User: What is the target, and where does the binder sit on it?

Model: It is ubiquitin-conjugating enzyme E2 J2 from Pancrustacea. The site spans a helix near its N-terminus, nearby strands and a loop, and a helical stretch toward the C-terminus.

User: Here is the target sequence: MSKENNSAMLRLKQDYLHLKMDPVPYVLAEPVPANFLEWHYVVKGPESTPYEGGYYHGKIIFPEEFPFKPPSIYMSTPNGRFCINARLCLSISDYHPETWNPAWNVSTILTGLLSFMIEKTPTLGSINTTDNEKKRLAMQSLEYNLKDKTFCELFPETVEAIKIELERRKGKRPDESR

And the starting design, a 63-residue minibinder: MSSEEEEEEELEEEAMEYLKEQFKDLEEMFKEAMKSGDPDDFKEVARAFAEILRFILRFFLIQ

Predicted complex (target, then binder):
């Protein structure tokens, strides 16, 4: 058990507590109960962006050497900004270890992720889509996320909000003219 | 006591203070729900309690 004295676990517990005390706007994050090195997050698309109304699920995989080595970051939900299920090439991720700062906590990583998402500047691993395509994907994200078992287990309040919105949409039929 | 053991104890103390605040806030939410009688207020109490339980499980009972 002495080999399980892991600075990553102590730091992630600190970061989890501090995230709960001071939540990141638009972003929720929770570790997988069976593996505290795997966290999932949800970005709620901010108003006045093409992501508005969307929910974007992804994960952050922390190395055992965290915080001395950066995590890898992935997004699962189709979003029109990042390639899905591929390592994101961000200055806060393991793609750019030369820019990593061991003082950055999970809150900083999540804040940076949100910032990179809403910026229009191309990055490695970004994709080029129209605002209309992003808005279409935002609408589709609700049902997409409900099919993910981990998303539903980790974010039950978000699941409830999504179900309420989907019911609202059923009562508000789109124009049949297409 | 090692420096890592001291950090771990300090973290656990901080988490306990956080939990005391969360349960105090939950009690206040429950009192307000009792005054209003609004079912939505009781739903918020249940949600807040579930969040506290998830924190306890994830912070203290990680594998």
């Amino acid at each position: 058990m002495s080999k399980e004295n892991n600075s990553a676990m102590l730091r992630l517990k600190q970061d989890y507590l501090h995230l709960k005390m001071d939540p990141v706007p638009y972003v929720l994050a929770e570790p997988v109960p069976a593996n505290f090195l795997e966290w999932h997050y949800v970005v709620k698309g901010p108003e006045s962006t093409p992501y508005e109304g969307g929910y974007y699920h992804g994960k952050i995989i922390f190395p055992e050497e965290f915080p001395f080595k950066p995590p890898s970051i992935y997004m699962s939900t189709p979003n029109g900004r990042f390639c899905i299920n591929a390592r994101l090439c961000l200055s806060i991720s393991d793609y750019h270890p030369e820019t990593w700062n061991p003082a950055w906590n999970v809150s900083t990583i999540l804040t940076g992720l949100l910032s990179f998402m809403i910026e229009k500047t191309p990055t490695l691993g970004s994709i080029n889509t129209t605002d209309n395509e992003k808005k279409r994907l935002a609408m589709q994200s609700l049902e997409y996320n409900l099919k993910d078992k981990t998303f539903c287990e980790l974010f039950p309040e978000t699941v409830e909000a999504i179900k309420i919105e989907l019911e609202r949409r059923k009562g508000k039929r789109p124009d049949e003219s297409r | 006591m090692s420096s890592e053991e001291e950090e771990e104890e300090e973290l656990e103390e901080e988490a306990m203070e956080y939990l005391k605040e969360q349960f105090k806030d939950l009690e206040e939410m429950f009192k307000e729900a009792m005054k209003s009688g609004d079912p939505d207020d009781f739903k918020e109490v249940a949600r807040a309690f579930a969040e506290i339980l998830r924190f306890i499980l994830r912070f203290f009972l990680i594998q």

How are candidates judged?

Model: Each is made from the best design so far and compared with it. All structures and binding outcomes are computed, not measured.

User: Is Y18F/F55G worth synthesizing if I want tighter binding?

Model: No, it is predicted to bind far worse. Binder Tyr18 and Phe55 originally cover target Tyr16, Leu17, Lys20 and Met21; the candidate has no reliable modelled placement. Glycine removes a ring and may destabilize the second helix, though the lost tyrosine hydroxyl could also matter.

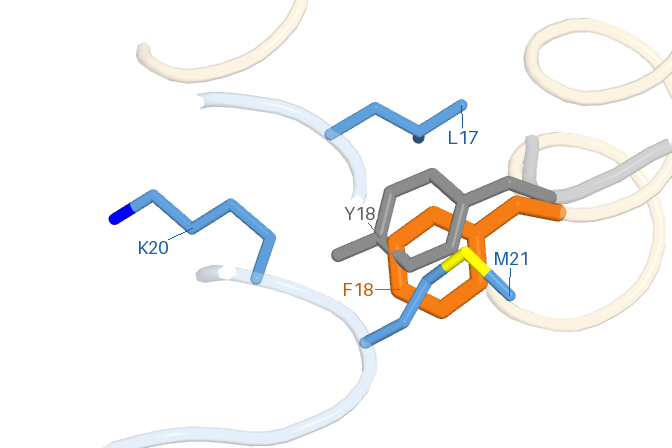
Y18F, with the old side chain gray, the new one orange, and target Leu17, Lys20 and Met21 blue. In every panel, a dashed line is a polar contact in that particular model; only those that persist from model to model count as bonds in the text.

User: Does Y18W/E51Q make the binder stick better?

Model: Yes, predicted binding improves, and both substitutions carry forward. Binder Trp18 meets target Leu17, Lys20 and Met21 as tyrosine did, with a larger ring. E51Q removes a negative charge near target Glu157, plausibly easing repulsion. Either could account for the gain.

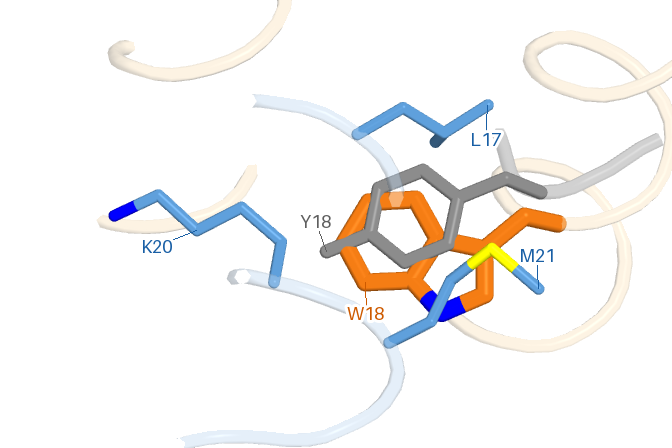
Y18W beside target Leu17, Lys20 and Met21.

User: In the model, does E4D/L61S/I62F tighten or loosen the complex?

Model: It tightens the modelled complex, making this the best design so far. Binder Ile62 rests only on target Phe36, whereas Phe62 also reaches Leu12, Lys13, Tyr16, Pro31 and Trp39. Binder Glu8 and Glu12 gain salt bridges to target Lys13, while binder Phe59 loses its backbone hydrogen bond there. Binder positions 4 and 61 make little contact, so filling this largely hydrophobic pocket is the likeliest cause, though it is not isolated.

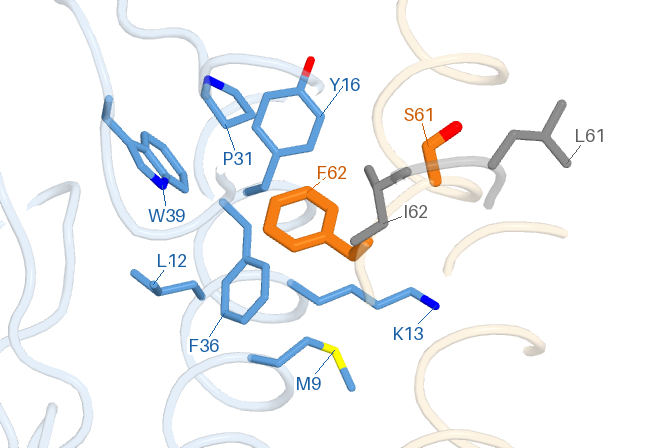
I62F and L61S, with target residues including Tyr16, Pro31, Phe36 and Trp39.

User: Does E8N/A50R push affinity up or down?

Model: Neither direction, the prediction suggests, so it is not kept. Binder Asn8 still lies against target Leu10 and replaces the salt bridge to Lys13 with a hydrogen bond, which may compensate. Binder position 50 makes no lasting contact either way.

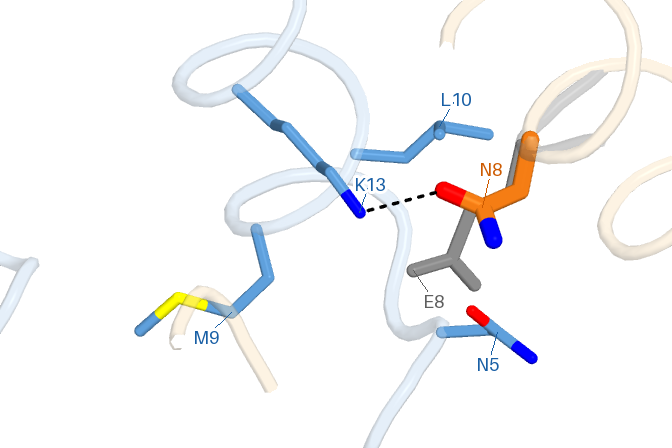
E8N with target Asn5, Met9, Leu10 and Lys13.

User: Choose one label for E8N/K43R/V45A: beneficial, detrimental or neutral.

Model: Neutral, as computed, and nothing carries forward. Binder Asn8 again hydrogen-bonds to target Lys13, while binder positions 43 and 45 stay off the interface.

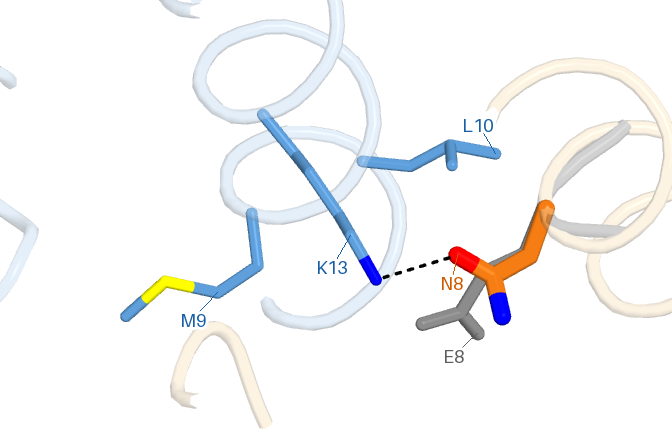
E8N with target Met9, Leu10 and Lys13.

User: Is E14R/R54Q/F62E worth making for tighter binding?

Model: No, expect much weaker binding. Binder Glu62 leaves the pocket that phenylalanine fills, probably because burying a charge is costly. R54Q also loses a salt bridge to target Glu157, and E14R a hydrogen bond to target His18, so the blame may be shared.

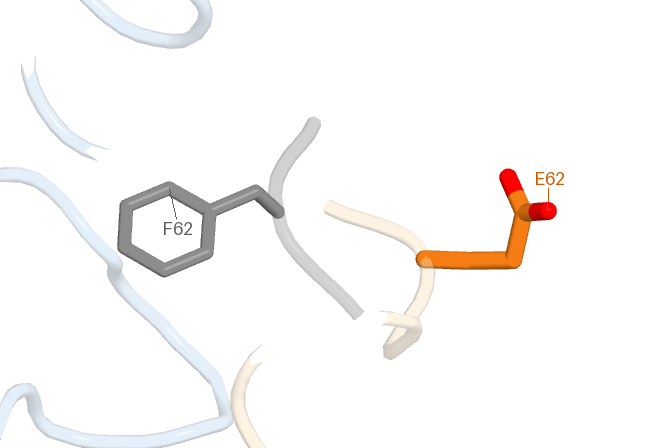
F62E, with the old binder laid onto the new pose and no target residue near enough to draw.

User: Does E8N/E9I/R47N help the binder hold on?

Model: No, predicted binding stays roughly where it was, and the candidate is set aside. Binder Arg47 contacts target Glu157 and pairs with Glu160; asparagine only grazes Glu157, suggesting that this salt bridge is dispensable. Binder Asn8 behaves as before, and position 9 has no stable contact.

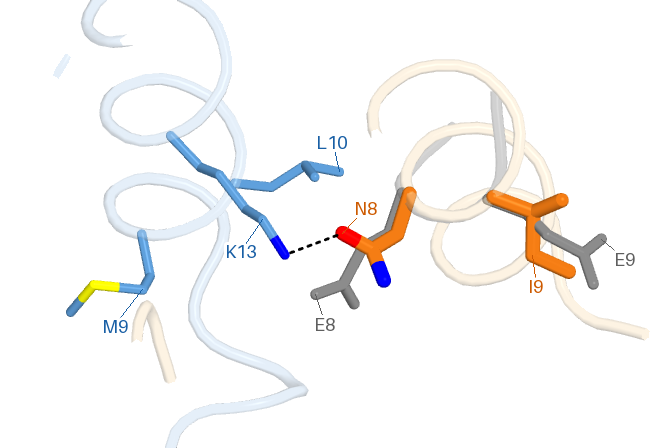
E8N and E9I with target Met9, Leu10 and Lys13.

User: Does D4Q/R47Q/F59M tighten or loosen the complex?

Model: It loosens the modelled complex. Binder Phe59 lies against target Lys13, Tyr16 and Leu17, but methionine misses Leu17. Both salt bridges to target Lys13 disappear, as does the one to Glu160, while binder Gln4 stays peripheral. Since the candidate containing R47N holds up, losing the ring seems the likelier cause.

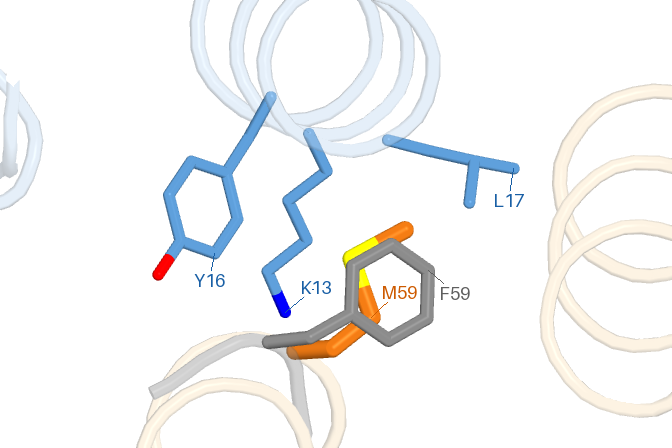
F59M with target Lys13, Tyr16 and Leu17.

User: Which way does W18N/Q51H/F55R move affinity?

Model: Down, steeply, in the prediction, which finds no convincing bound arrangement. Beforehand, binder Trp18 covers target Lys20 and Met21, binder Phe55 covers target Tyr16, Leu17 and Lys20, and binder Gln51 touches target Glu157. Replacing both aromatics with polar groups probably sacrifices hydrophobic packing, and arginine may repel target Lys20.

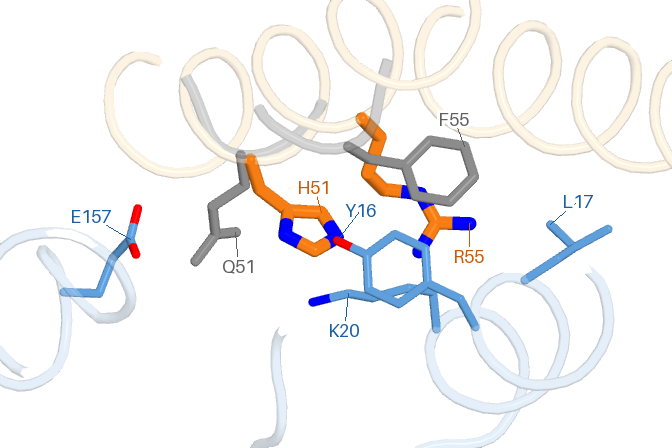
F55R and Q51H laid onto the earlier pose, with target Tyr16, Leu17, Lys20 and Glu157.

User: Is L11E/Q63E beneficial, detrimental or neutral?

Model: Strongly detrimental, by prediction. Binder Leu11 sits against target Lys13, Gln14 and Leu17. Glutamate gains a hydrogen bond to the Gln14 backbone but loses Leu17. Binder position 63 gives up only glancing contacts, so charging a hydrophobic contact at position 11 is the more plausible explanation.

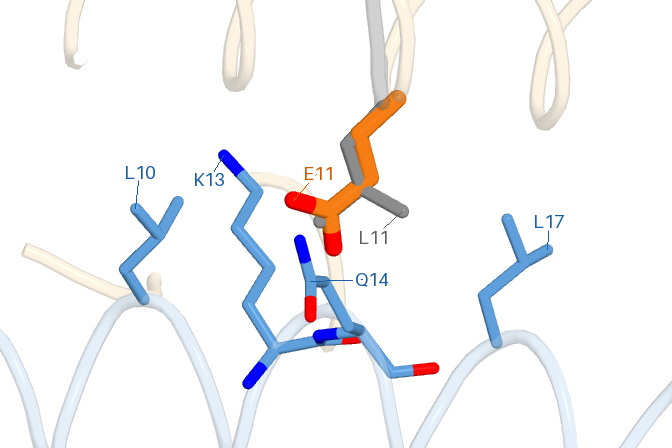
L11E with target Leu10, Lys13, Gln14 and Leu17.

User: Would E8D/L11S/E12Q be worth synthesizing?

Model: No, computed binding is far worse, and the complex is too uncertain to read new contacts from. Binder Glu8 and Glu12 normally pair with target Lys13, with binder Leu11 packed alongside. Shortening one acid, neutralizing the other and shrinking the leucine plausibly undoes that cluster.

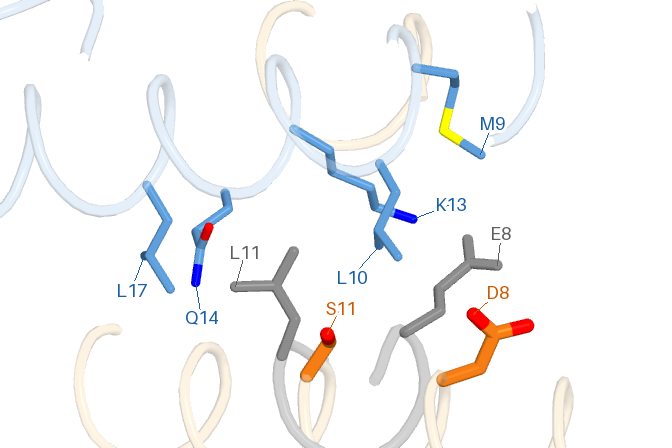
L11S and E8D laid onto the earlier pose, with target residues including Leu10, Lys13 and Leu17.

User: Does W18E/R58K improve the binder's grip?

Model: No, it makes predicted binding much worse, with no dependable docking. W18E removes the ring covering target Lys20 and Met21. R58K keeps the charge but replaces an arginine that contacts target Tyr16, pairs with Glu30 and hydrogen-bonds to the backbone of Glu153 and Leu154. This candidate cannot separate the two effects.

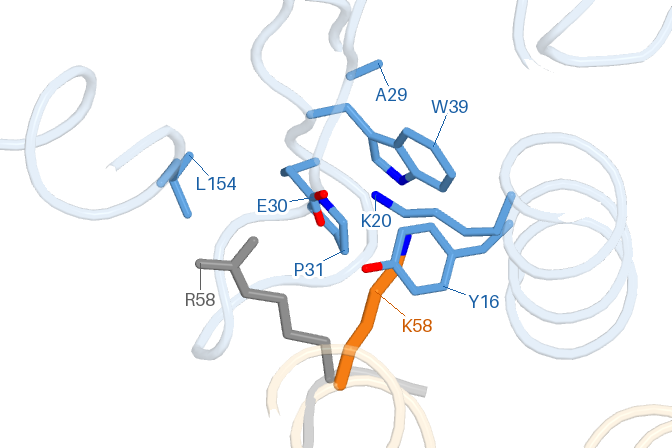
R58K laid onto the earlier pose, with target residues including Tyr16, Glu30 and Leu154.

User: Is the complex tighter or looser with E8Q/R54K/F62Q?

Model: Far looser in the model. Binder Gln62 hydrogen-bonds to the backbone of target Pro33 but loses the ring's contacts with Leu12, Tyr16, Pro31 and Trp39. Binder Lys54 still pairs with target Glu157 and adds Glu30, while both salt bridges to target Lys13 vanish. As with F62E, the poorly filled pocket is a likely contributor.

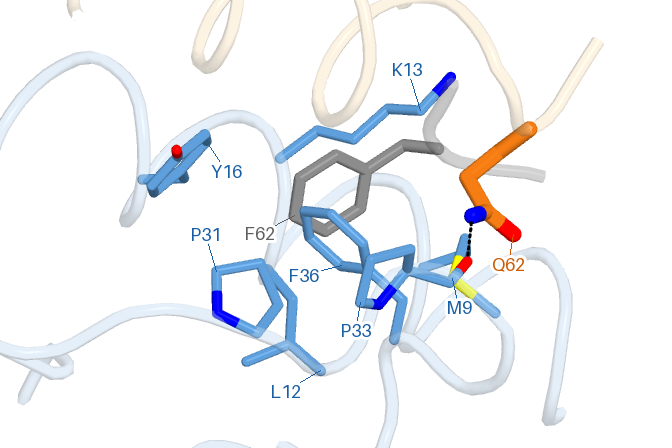
F62Q with target residues including Tyr16, Pro31, Pro33 and Phe36.

User: Does E8K/Q51M/F59L raise or lower affinity?

Model: It lowers predicted affinity sharply. Binder Lys8 cannot form a salt bridge with target Lys13 and may repel it. Binder Leu59 misses target Leu17, and binder Phe62 loses target Leu12 and Tyr16. Q51M preserves contact with target Glu157. Charge reversal and poorer packing could both contribute.

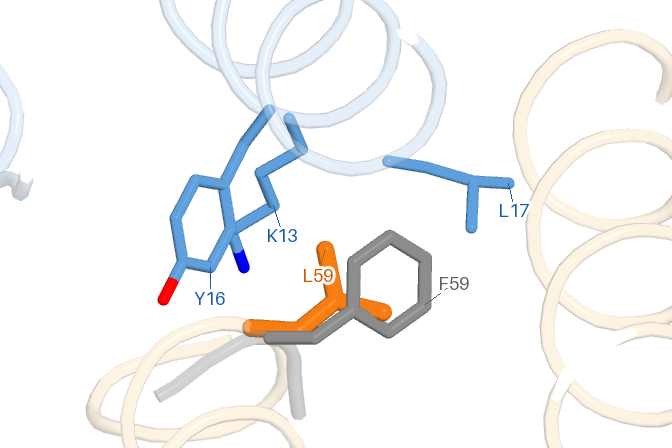
F59L with target Lys13, Tyr16 and Leu17.

User: Which label fits S3E/R58I: beneficial, detrimental or neutral?

Model: Neutral in the prediction, so it is not adopted. Binder Ile58 rests on target Tyr16 and Pro31, giving up arginine's salt bridge and hydrogen bonds; binder position 3 stays off the interface. The contacts do not fully explain this tolerance, but it points toward W18E as the main problem in W18E/R58K.

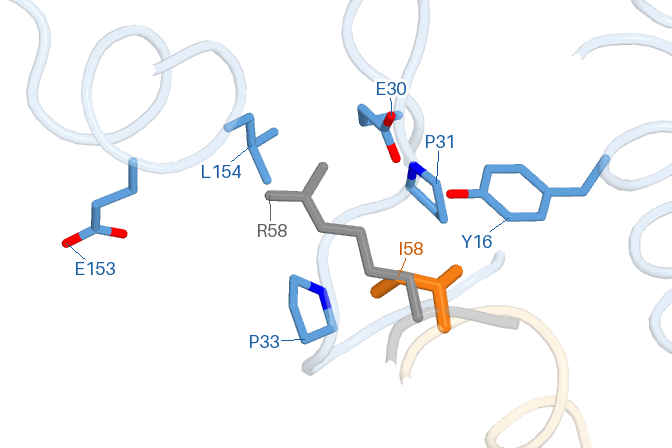
R58I with target residues including Tyr16, Glu30, Pro31 and Leu154.

User: Which design is best overall?

Model: The one carrying E4D/Y18W/E51Q/L61S/I62F, predicted to bind far better than the start, with a confidently modelled interface: MSSDEEEEEELEEEAMEWLKEQFKDLEEMFKEAMKSGDPDDFKEVARAFAQILRFILRFFSFQ

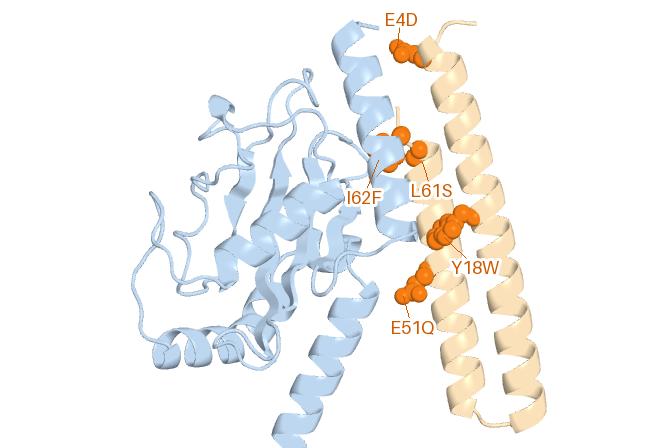
The final complex, with the target pale blue, the binder pale orange and the side chains that differ from the start as orange spheres.

User: What does this target want from a binder?

Model: The predictions favor a hydrophobic, largely aromatic binder face: Phe62 in the pocket around target Tyr16, Phe36 and Trp39; binder Leu11, Phe55 and Phe59 around target Leu17; and binder Trp18 over target Lys20 and Met21.

Around that core, they favor binder Glu12 and either glutamate or asparagine at position 8 facing target Lys13, with neutral binder Gln51 and positive Arg54 near target Glu157. The salt bridges from binder Arg47 and Arg58 appear optional.

They argue against small or polar replacements at binder positions 11, 18, 55 and 62, losing the ring at 59, and placing like charges together. Because the substitutions come in groups, each of these preferences remains an inference.